Scientist: The target is a gene transfer agent family protein.

Target sequence: MDFDDQLRRYFATDDLMSVTPDVLASGIEHMRVDFGLAQDGERRFALWAMLHMFGAAPDLDVAFDNEEDRNSARNLMELLERAAPE

Starting nanobody, numbered sequentially along the chain: QVQLVESGGGLVQAGGSLRLSCAASGSTFSFFSMGWYRQAPGKQREVVATSNLIGIPDYADSVKGRFTISRDNDKNTVDLQMNNLKPEDTADYYCRAITLSSGSGVGDYWGQGTQVTVSS

A model of the two together, with the target as the first chain:
């Protein structure tokens, strides 16, 4: 999975600082739709992670059917939180 | 696999500036977070600045207003511009990348480090 390719797919640019608010909102909504339709677990997880960056990810109970996937998402969030400045 | 190569460290006088660069290479990769960490002698490694996939930066309080992290998608680099350097900024500086890939899942990679020495 390549997030740079996904950014180009949803926002037509590698530089999100340059997009208008309307393009940003449209791209986020497109990601929500694709997340709802995706059946591949890796793609679903990648889309969820991108939505999480925008503060637009569904709750883990809504996003994932089983506890294993929810735990994997929690582990990623903990890793990212520990990597960030306090 | 991802390889991270830092450059730009050196000796600088207090009040001076340096620019660190970290180049990422390897197969297909997605960088959820890239950042700079530092470790002074006898101290624990600490986060300096991070940039997420969409370029939103986050900074340690000690460097806010003096350091700027930036990403260059064309060069696959993350840079740290360090201005108004102080002796307490003396440390080994490390690049870190947190990745997602189809084959490897979540990856956590570190560079070899580059030394910054700020003399008074």
């Amino acid at each position: 999975m390549d997030f740079d390719d996904q950014l180009r797919r949803y926002f037509a640019t590698d530089d999100l600082m340059s997009v208008t608010p309307d393009v940003l909102a449209s791209g986020i909504e497109h990601m929500r739709v694709d997340f709802g339709l995706a059946q591949d677990g890796e793609r679903r997880f990648a889309l969820w992670a991108m939505l999480h960056m925008f503060g637009a990810a569904p709750d883990l109970d809504v996003a994932f059917d089983n506890e294993e996937d929810r735990n994997s998402a929690r582990n990623l969030m903990e890793l990212l939180e520990r990597a960030a400045p306090e | 696999q991802v390889q991270l190569v830092e450059s730009g460290g050196g000796l600088v006088q207090a009040g001076g500036s340096l620019r660190l660069s970290c180049a990422a290479s390897g197969s297909t990769f997605s960088f959820f977070s890239m950042g700079w960490y530092r470790q002074a002698p006898g101290k624990q490694r600490e986060v300096v600045a991070t940039s997420n996939l969409i370029g939103i930066p986050d900074y340690a309080d000690s460097v806010k207003g003096r350091f700027t992290i930036s990403r260059d998608n064309d060069k696959n680099t993350v840079d740290l511009q360090m201005n108004n350097l102080k002796p307490e900024d003396t440390a080994d500086y490390y690049c870190r990348a947190i990745t997602l890939s189809s084959g490897s899942g979540v990856g956590d990679y570190w560079g070899q480090g580059t030394q910054v020495t700020v003399s008074s």

Every structure and every effect on binding here is computed, not measured.

How does the F32W and L53V variant stack up against the starting binder?

Colleague: It is predicted to fall behind. These changes enlarge an aromatic ring in CDR1 and shorten an aliphatic side chain in CDR2. Neither design can be placed reliably on the target, so contacts can't explain the result. The start remains our template.

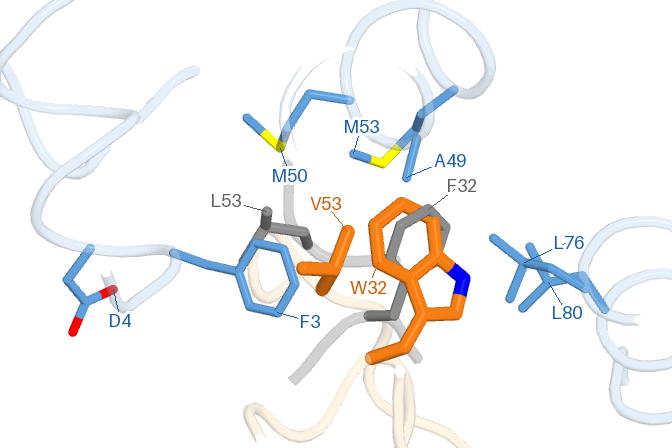
F32W and L53V near target F3, M53 and L76, with old side chains gray, new ones orange and target residues blue. In every panel, a dashed line is a polar contact in that particular model; the text follows the consensus of the predictions, so the two can differ.

Scientist: How's binding affected by S104N?

Colleague: Positively, in the prediction, and the binder now has a credible pose. The CDR3 asparagine rests against target F45 and hydrogen-bonds to target D69, with a backbone hydrogen bond to target S72. Its amide reaches farther than serine's hydroxyl, which may help anchor the loop. This becomes the template.

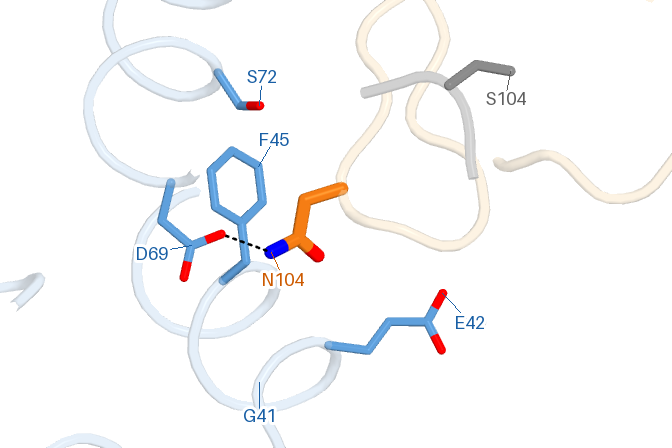
S104N near target F45, D69 and S72, with the old binder laid onto the new pose.

Scientist: Does L100F tend to improve or spoil binding?

Colleague: It is predicted to do neither. In CDR3, leucine contacts target F45, while the larger ring also reaches E42. The pose shifts, bringing binder F32 against target A46, but binder N104 loses its hold on target F45, D69 and S72. Gains and losses seem to cancel, and L100 stays.

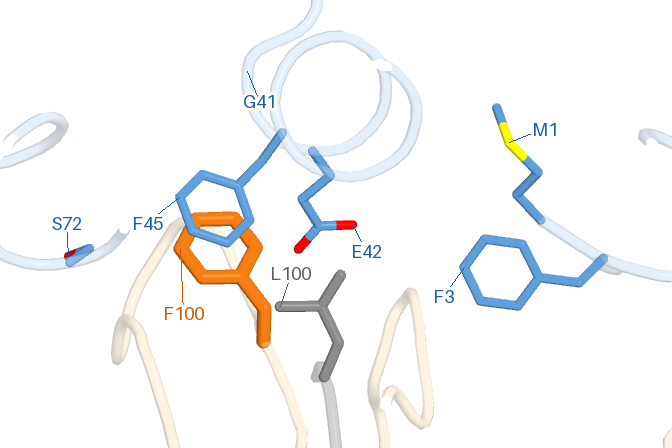
L100F with target F3, E42, F45 and S72.

Scientist: If we make V106I, do we lose affinity?

Colleague: No, predicted affinity is about the same. This CDR3 valine lies against target L76, and isoleucine's extra carbon extends the contact to N75. However, binder N104 loses its backbone hydrogen bond to target S72, perhaps offsetting that. The template keeps valine.

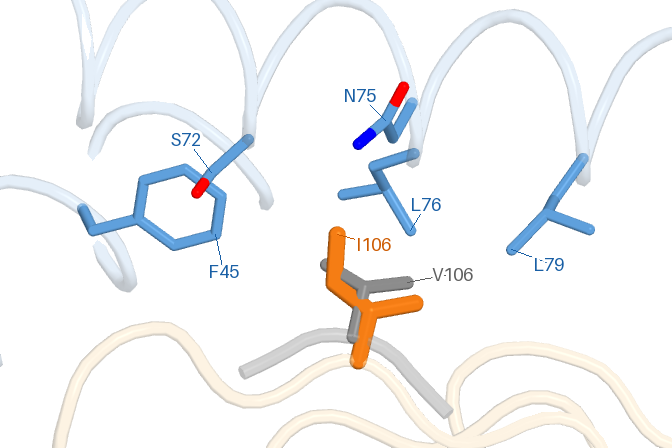
V106I with target S72, N75 and L76.

Scientist: Do S102F and D108G give better affinity than the template has?

Colleague: No, poorer predicted affinity. In the template's CDR3, S102 grazes target E42 and D108 leans on target L79. With a bulky ring at one position and no side chain at the other, the pose becomes uncertain. Either change could be responsible, and neither is kept.

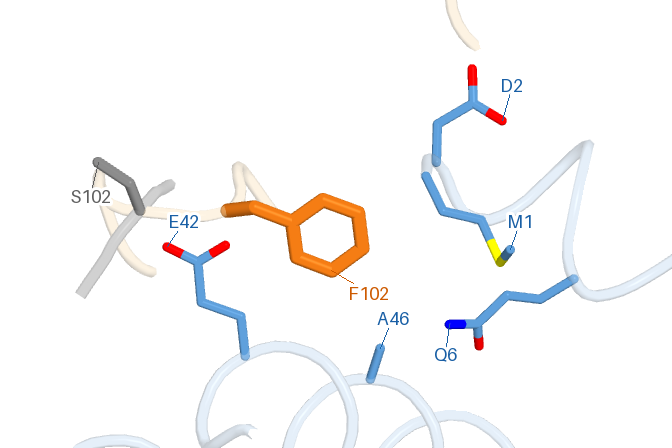
S102F with target M1, E42 and A46.

Scientist: How does S30N with L53F compare with the template?

Colleague: It comes out ahead in the prediction. In CDR1, asparagine keeps serine's contact with target F3 but hydrogen-bonds to target D2 instead of the M1 backbone. In CDR2, phenylalanine retains leucine's contacts with target F3 and M53 and adds M50 and F54. The ring plausibly covers this hydrophobic patch better, though the trial doesn't separate the changes. Both carry forward.

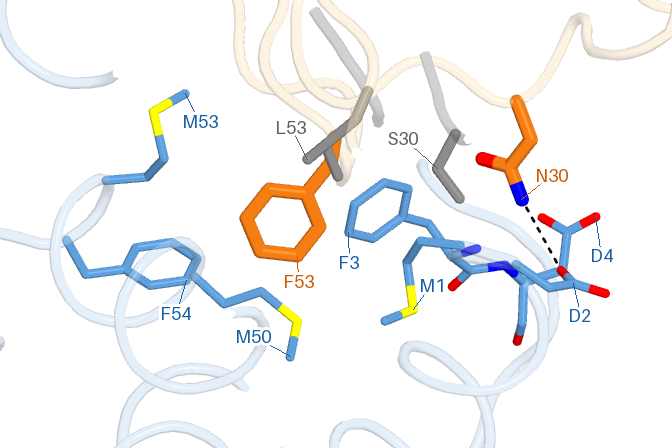
S30N and L53F with target D2, F3, M50, M53 and F54.

Scientist: What happens to binding with F31Y and N52W?

Colleague: It is predicted to improve greatly. CDR1 position 31 only brushes target F3 with either ring. In CDR2, asparagine contacts just target M53, whereas tryptophan spans M53, L80, A83 and A84, a nonpolar surface suited to its broad ring. Binder T50 also gains a hydrogen bond to the target's A83 backbone. Both changes enter the template.

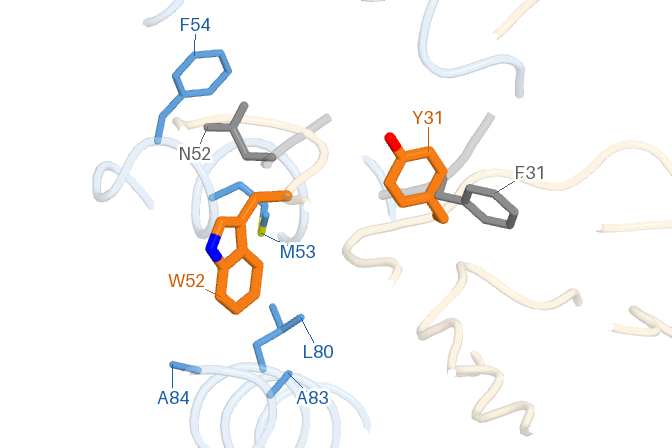
F31Y and N52W with target M53, L80, A83 and A84.

Scientist: Is S33L likely to help or harm binding?

Colleague: It is expected to harm it badly. Serine and leucine at this CDR1 position both just skim target L80 and A83, but binder T50 and W52 lose their contacts with target A83. The added bulk may disturb its neighbours without making useful contact itself. Serine stays.

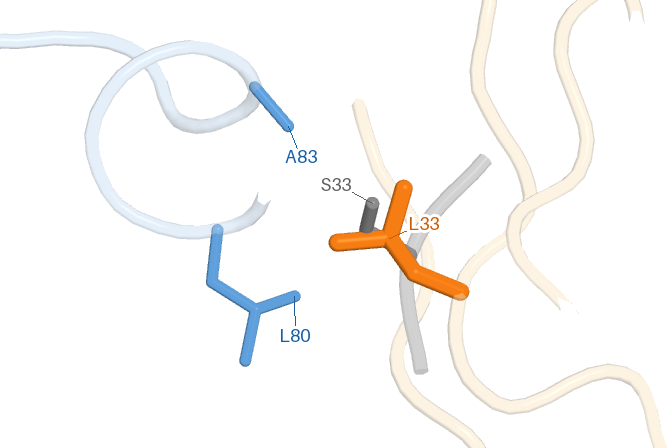
S33L with target L80 and A83.

Scientist: Does S102P cost us affinity?

Colleague: No, the predicted gain is large. Like serine, this CDR3 proline hardly meets target E42. The differences lie elsewhere: binder F53 gains target D4, binder I54 gains target M50, and binder I56 gains target M17, although binder N104 loses a hydrogen bond to the target's E42 backbone. Proline restricts the backbone and may hold the loop in a favorable shape. It joins the template.

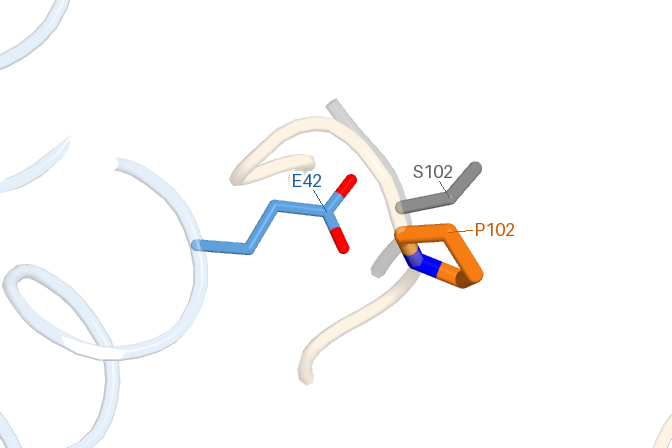
S102P with target E42.

Scientist: Does G103R raise affinity above the template's?

Colleague: No, computed affinity is about equal. This CDR3 glycine makes a backbone hydrogen bond to target E42. Arginine could in principle pair with that acid, but it finds no lasting partner on the target. The contacts don't explain why losing the bond costs so little. Glycine stays.

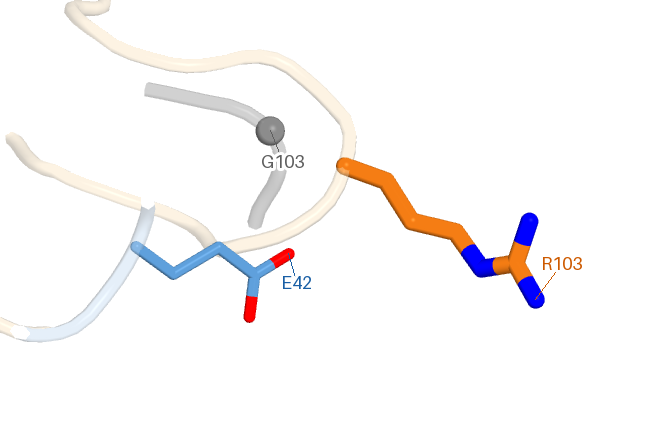
G103R with target E42.

Scientist: Where does W52N stand against the template?

Colleague: Far behind on predicted binding. Restoring asparagine in CDR2 keeps target M53 but gives up L80, A83 and A84, and binder T50 loses its hydrogen bond. This trial isolates position 52 and suggests that tryptophan's bridge across those target residues matters greatly. The template keeps W52.

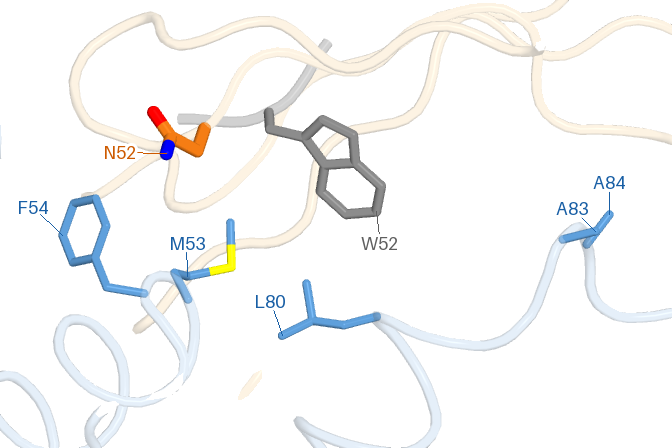
W52N with target M53, L80, A83 and A84.

Scientist: How do F32Y and L100I affect binding?

Colleague: Very negatively, by prediction. Binder F32 sits among target F3, A49, M53 and L76. Tyrosine hydrogen-bonds to target H52 and reaches L80, but leaves F3 and A49. In CDR3, isoleucine trades target A46 for L76, and elsewhere binder W52 loses target M53. The hydroxyl or the altered branching may upset the hydrophobic fit. Neither change is kept.

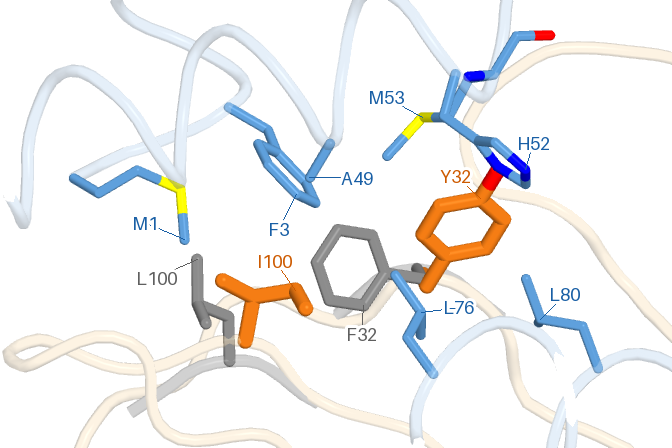
F32Y and L100I with target F3, A49, H52, M53 and L76.

Scientist: Would G103K with N104W improve binding or spoil it?

Colleague: The pair is predicted to spoil it. Neither new CDR3 residue settles against the target. Glycine's bond to target E42 disappears, along with asparagine's contacts with target F45, D69 and S72. Since another long basic residue is tolerated at 103, I suspect the loss of asparagine, but the trial doesn't isolate it. The template stands.

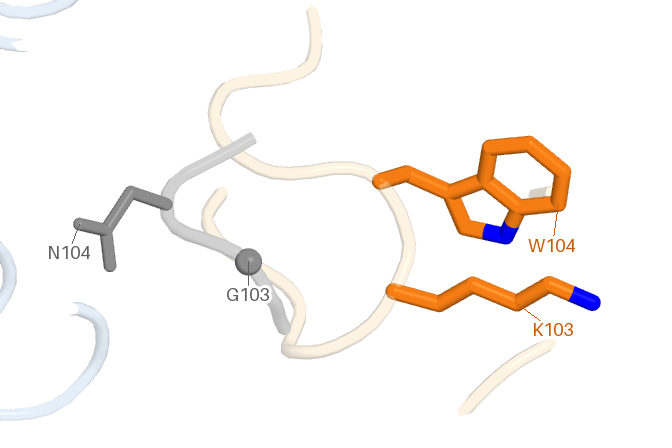
G103K and N104W, with the old binder laid onto the new pose and no target residue near enough to draw.

Scientist: If we make T50P, does affinity fall?

Colleague: Yes, modelled affinity falls steeply. This CDR2 threonine hydrogen-bonds to the target's A83 backbone. Proline cannot donate a hydrogen bond and makes no stable contact, while binder W52 loses target A83 and A84. Proline may also distort the strand supporting that tryptophan. Threonine stays.

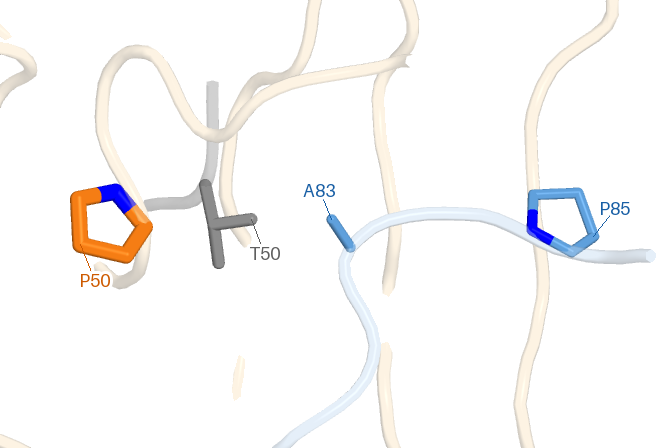
T50P with target A83 and P85.

Scientist: Does D108N give the binder better affinity?

Colleague: No, much poorer predicted affinity. Both CDR3 side chains rest on target L79, yet the binder's CDR2 loses contacts with target D4, M17 and M50. The local contact doesn't explain this. Aspartate's charge may help organize the binder's own loop, but that is an inference. D108 stays.

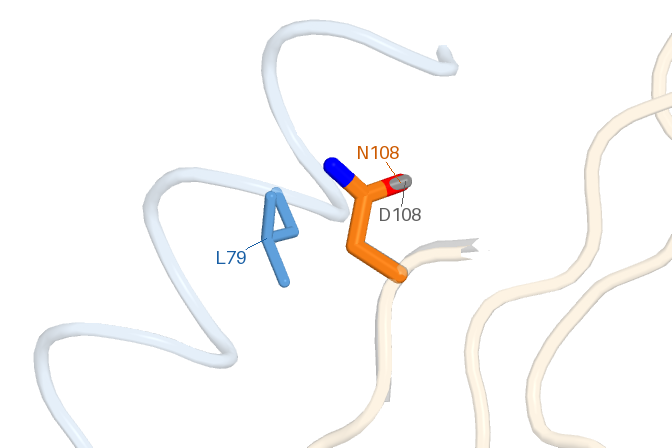
D108N with target L79.

Scientist: How does F32Y with R96S stack up?

Colleague: Well behind the template in the prediction. Tyrosine here keeps phenylalanine's contacts, adds target L80 and hydrogen-bonds to the target's A49 backbone. In CDR3, arginine's glancing contact with target L79 and A83 gives way to serine's with R82. Binder D108 gains a salt bridge to target R82, but binder W52 loses target L80. New polar bonds apparently don't compensate, and neither change can be blamed alone. Both are dropped.

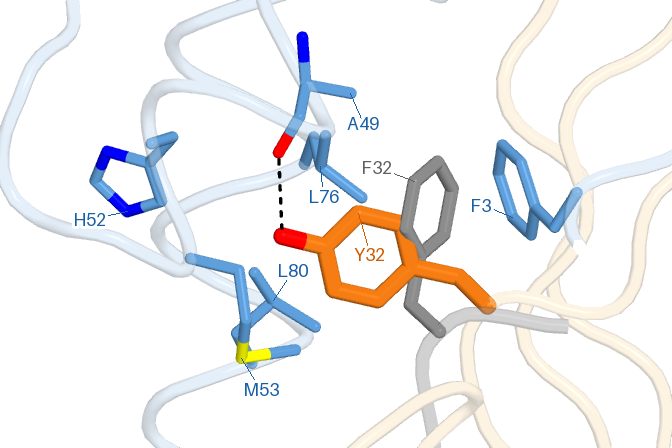
F32Y with target F3, A49, M53, L76 and L80.

Scientist: How's binding affected by F53R and I98Q?

Colleague: It is predicted to suffer heavily, and no dependable pose remains. Binder F53 lies against target F3, D4, L7 and M53, while I98 in CDR3 covers target L79 and L80. Burying a charge and an amide against these mostly oily surfaces is probably costly. The template is unchanged.

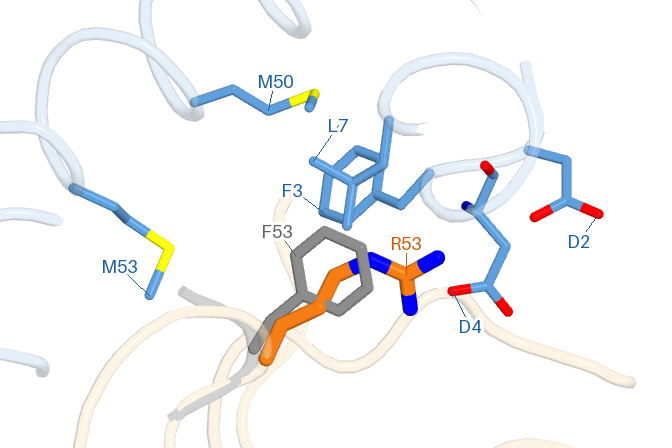
F53R near target F3, D4, L7 and M53, with the variant laid onto the earlier design's pose.

Scientist: Do N30Y and G103Y tend to strengthen or weaken binding?

Colleague: They are expected to weaken it greatly. Binder N30 hydrogen-bonds to the target backbone at M1 and F3. Tyrosine touches those residues and target A46 but forms neither bond. At binder position 103, tyrosine loses glycine's bond and only grazes target E42. Small residues may suit these close approaches better, though each change's share is unknown. Neither is kept.

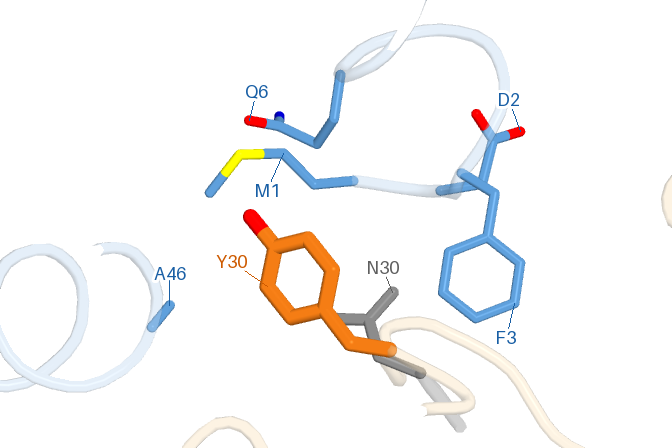
N30Y with target M1, F3 and A46.

Scientist: Which design is best overall?

Colleague: The template carrying S30N, F31Y, N52W, L53F, S102P and S104N. It is predicted to bind far better than the start, with a confidently modelled interface.

Its sequence is: QVQLVESGGGLVQAGGSLRLSCAASGSTFNYFSMGWYRQAPGKQREVVATSWFIGIPDYADSVKGRFTISRDNDKNTVDLQMNNLKPEDTADYYCRAITLSPGNGVGDYWGQGTQVTVSS

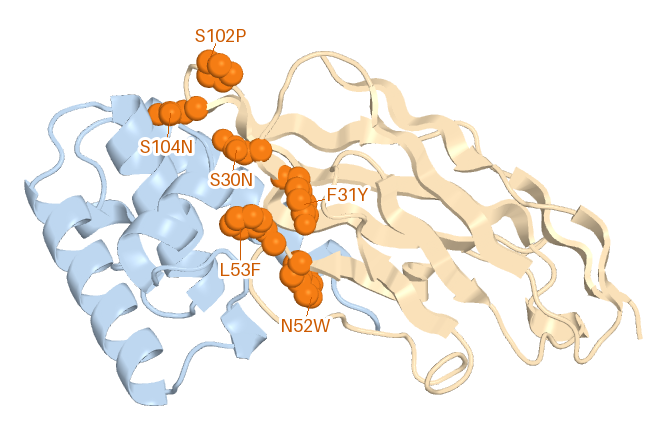
The whole final complex, with the target pale blue, the binder pale orange and side chains that differ from the start as orange spheres.

Scientist: So what does this target want from a binder?

Colleague: The predictions favor a hydrophobic centre. Aromatic binder residues F32, W52 and F53 gather around target M53 and between them reach F3, L76 and L80. Aliphatic binder residues I54, I98, L100 and V106 extend that cover to target M50, L79 and F45.

Around it, they favor compact hydrogen-bonding residues: binder N30 and T50 against the target backbone, and binder N104 against target D69 and S72. They also favor a small serine at binder position 33, proline at 102 and aspartate at 108, probably for shape more than direct contact.

They argue against shrinking binder W52, adding bulk at 33, placing proline at 50 or neutralizing 108. Paired changes also cast doubt on tyrosine or tryptophan at 32, polar side chains at 53 and 98, and large rings at 30 and 104. Extra contacts seem to offer little when they displace the existing hydrophobic fit or the hydrogen bonds around it.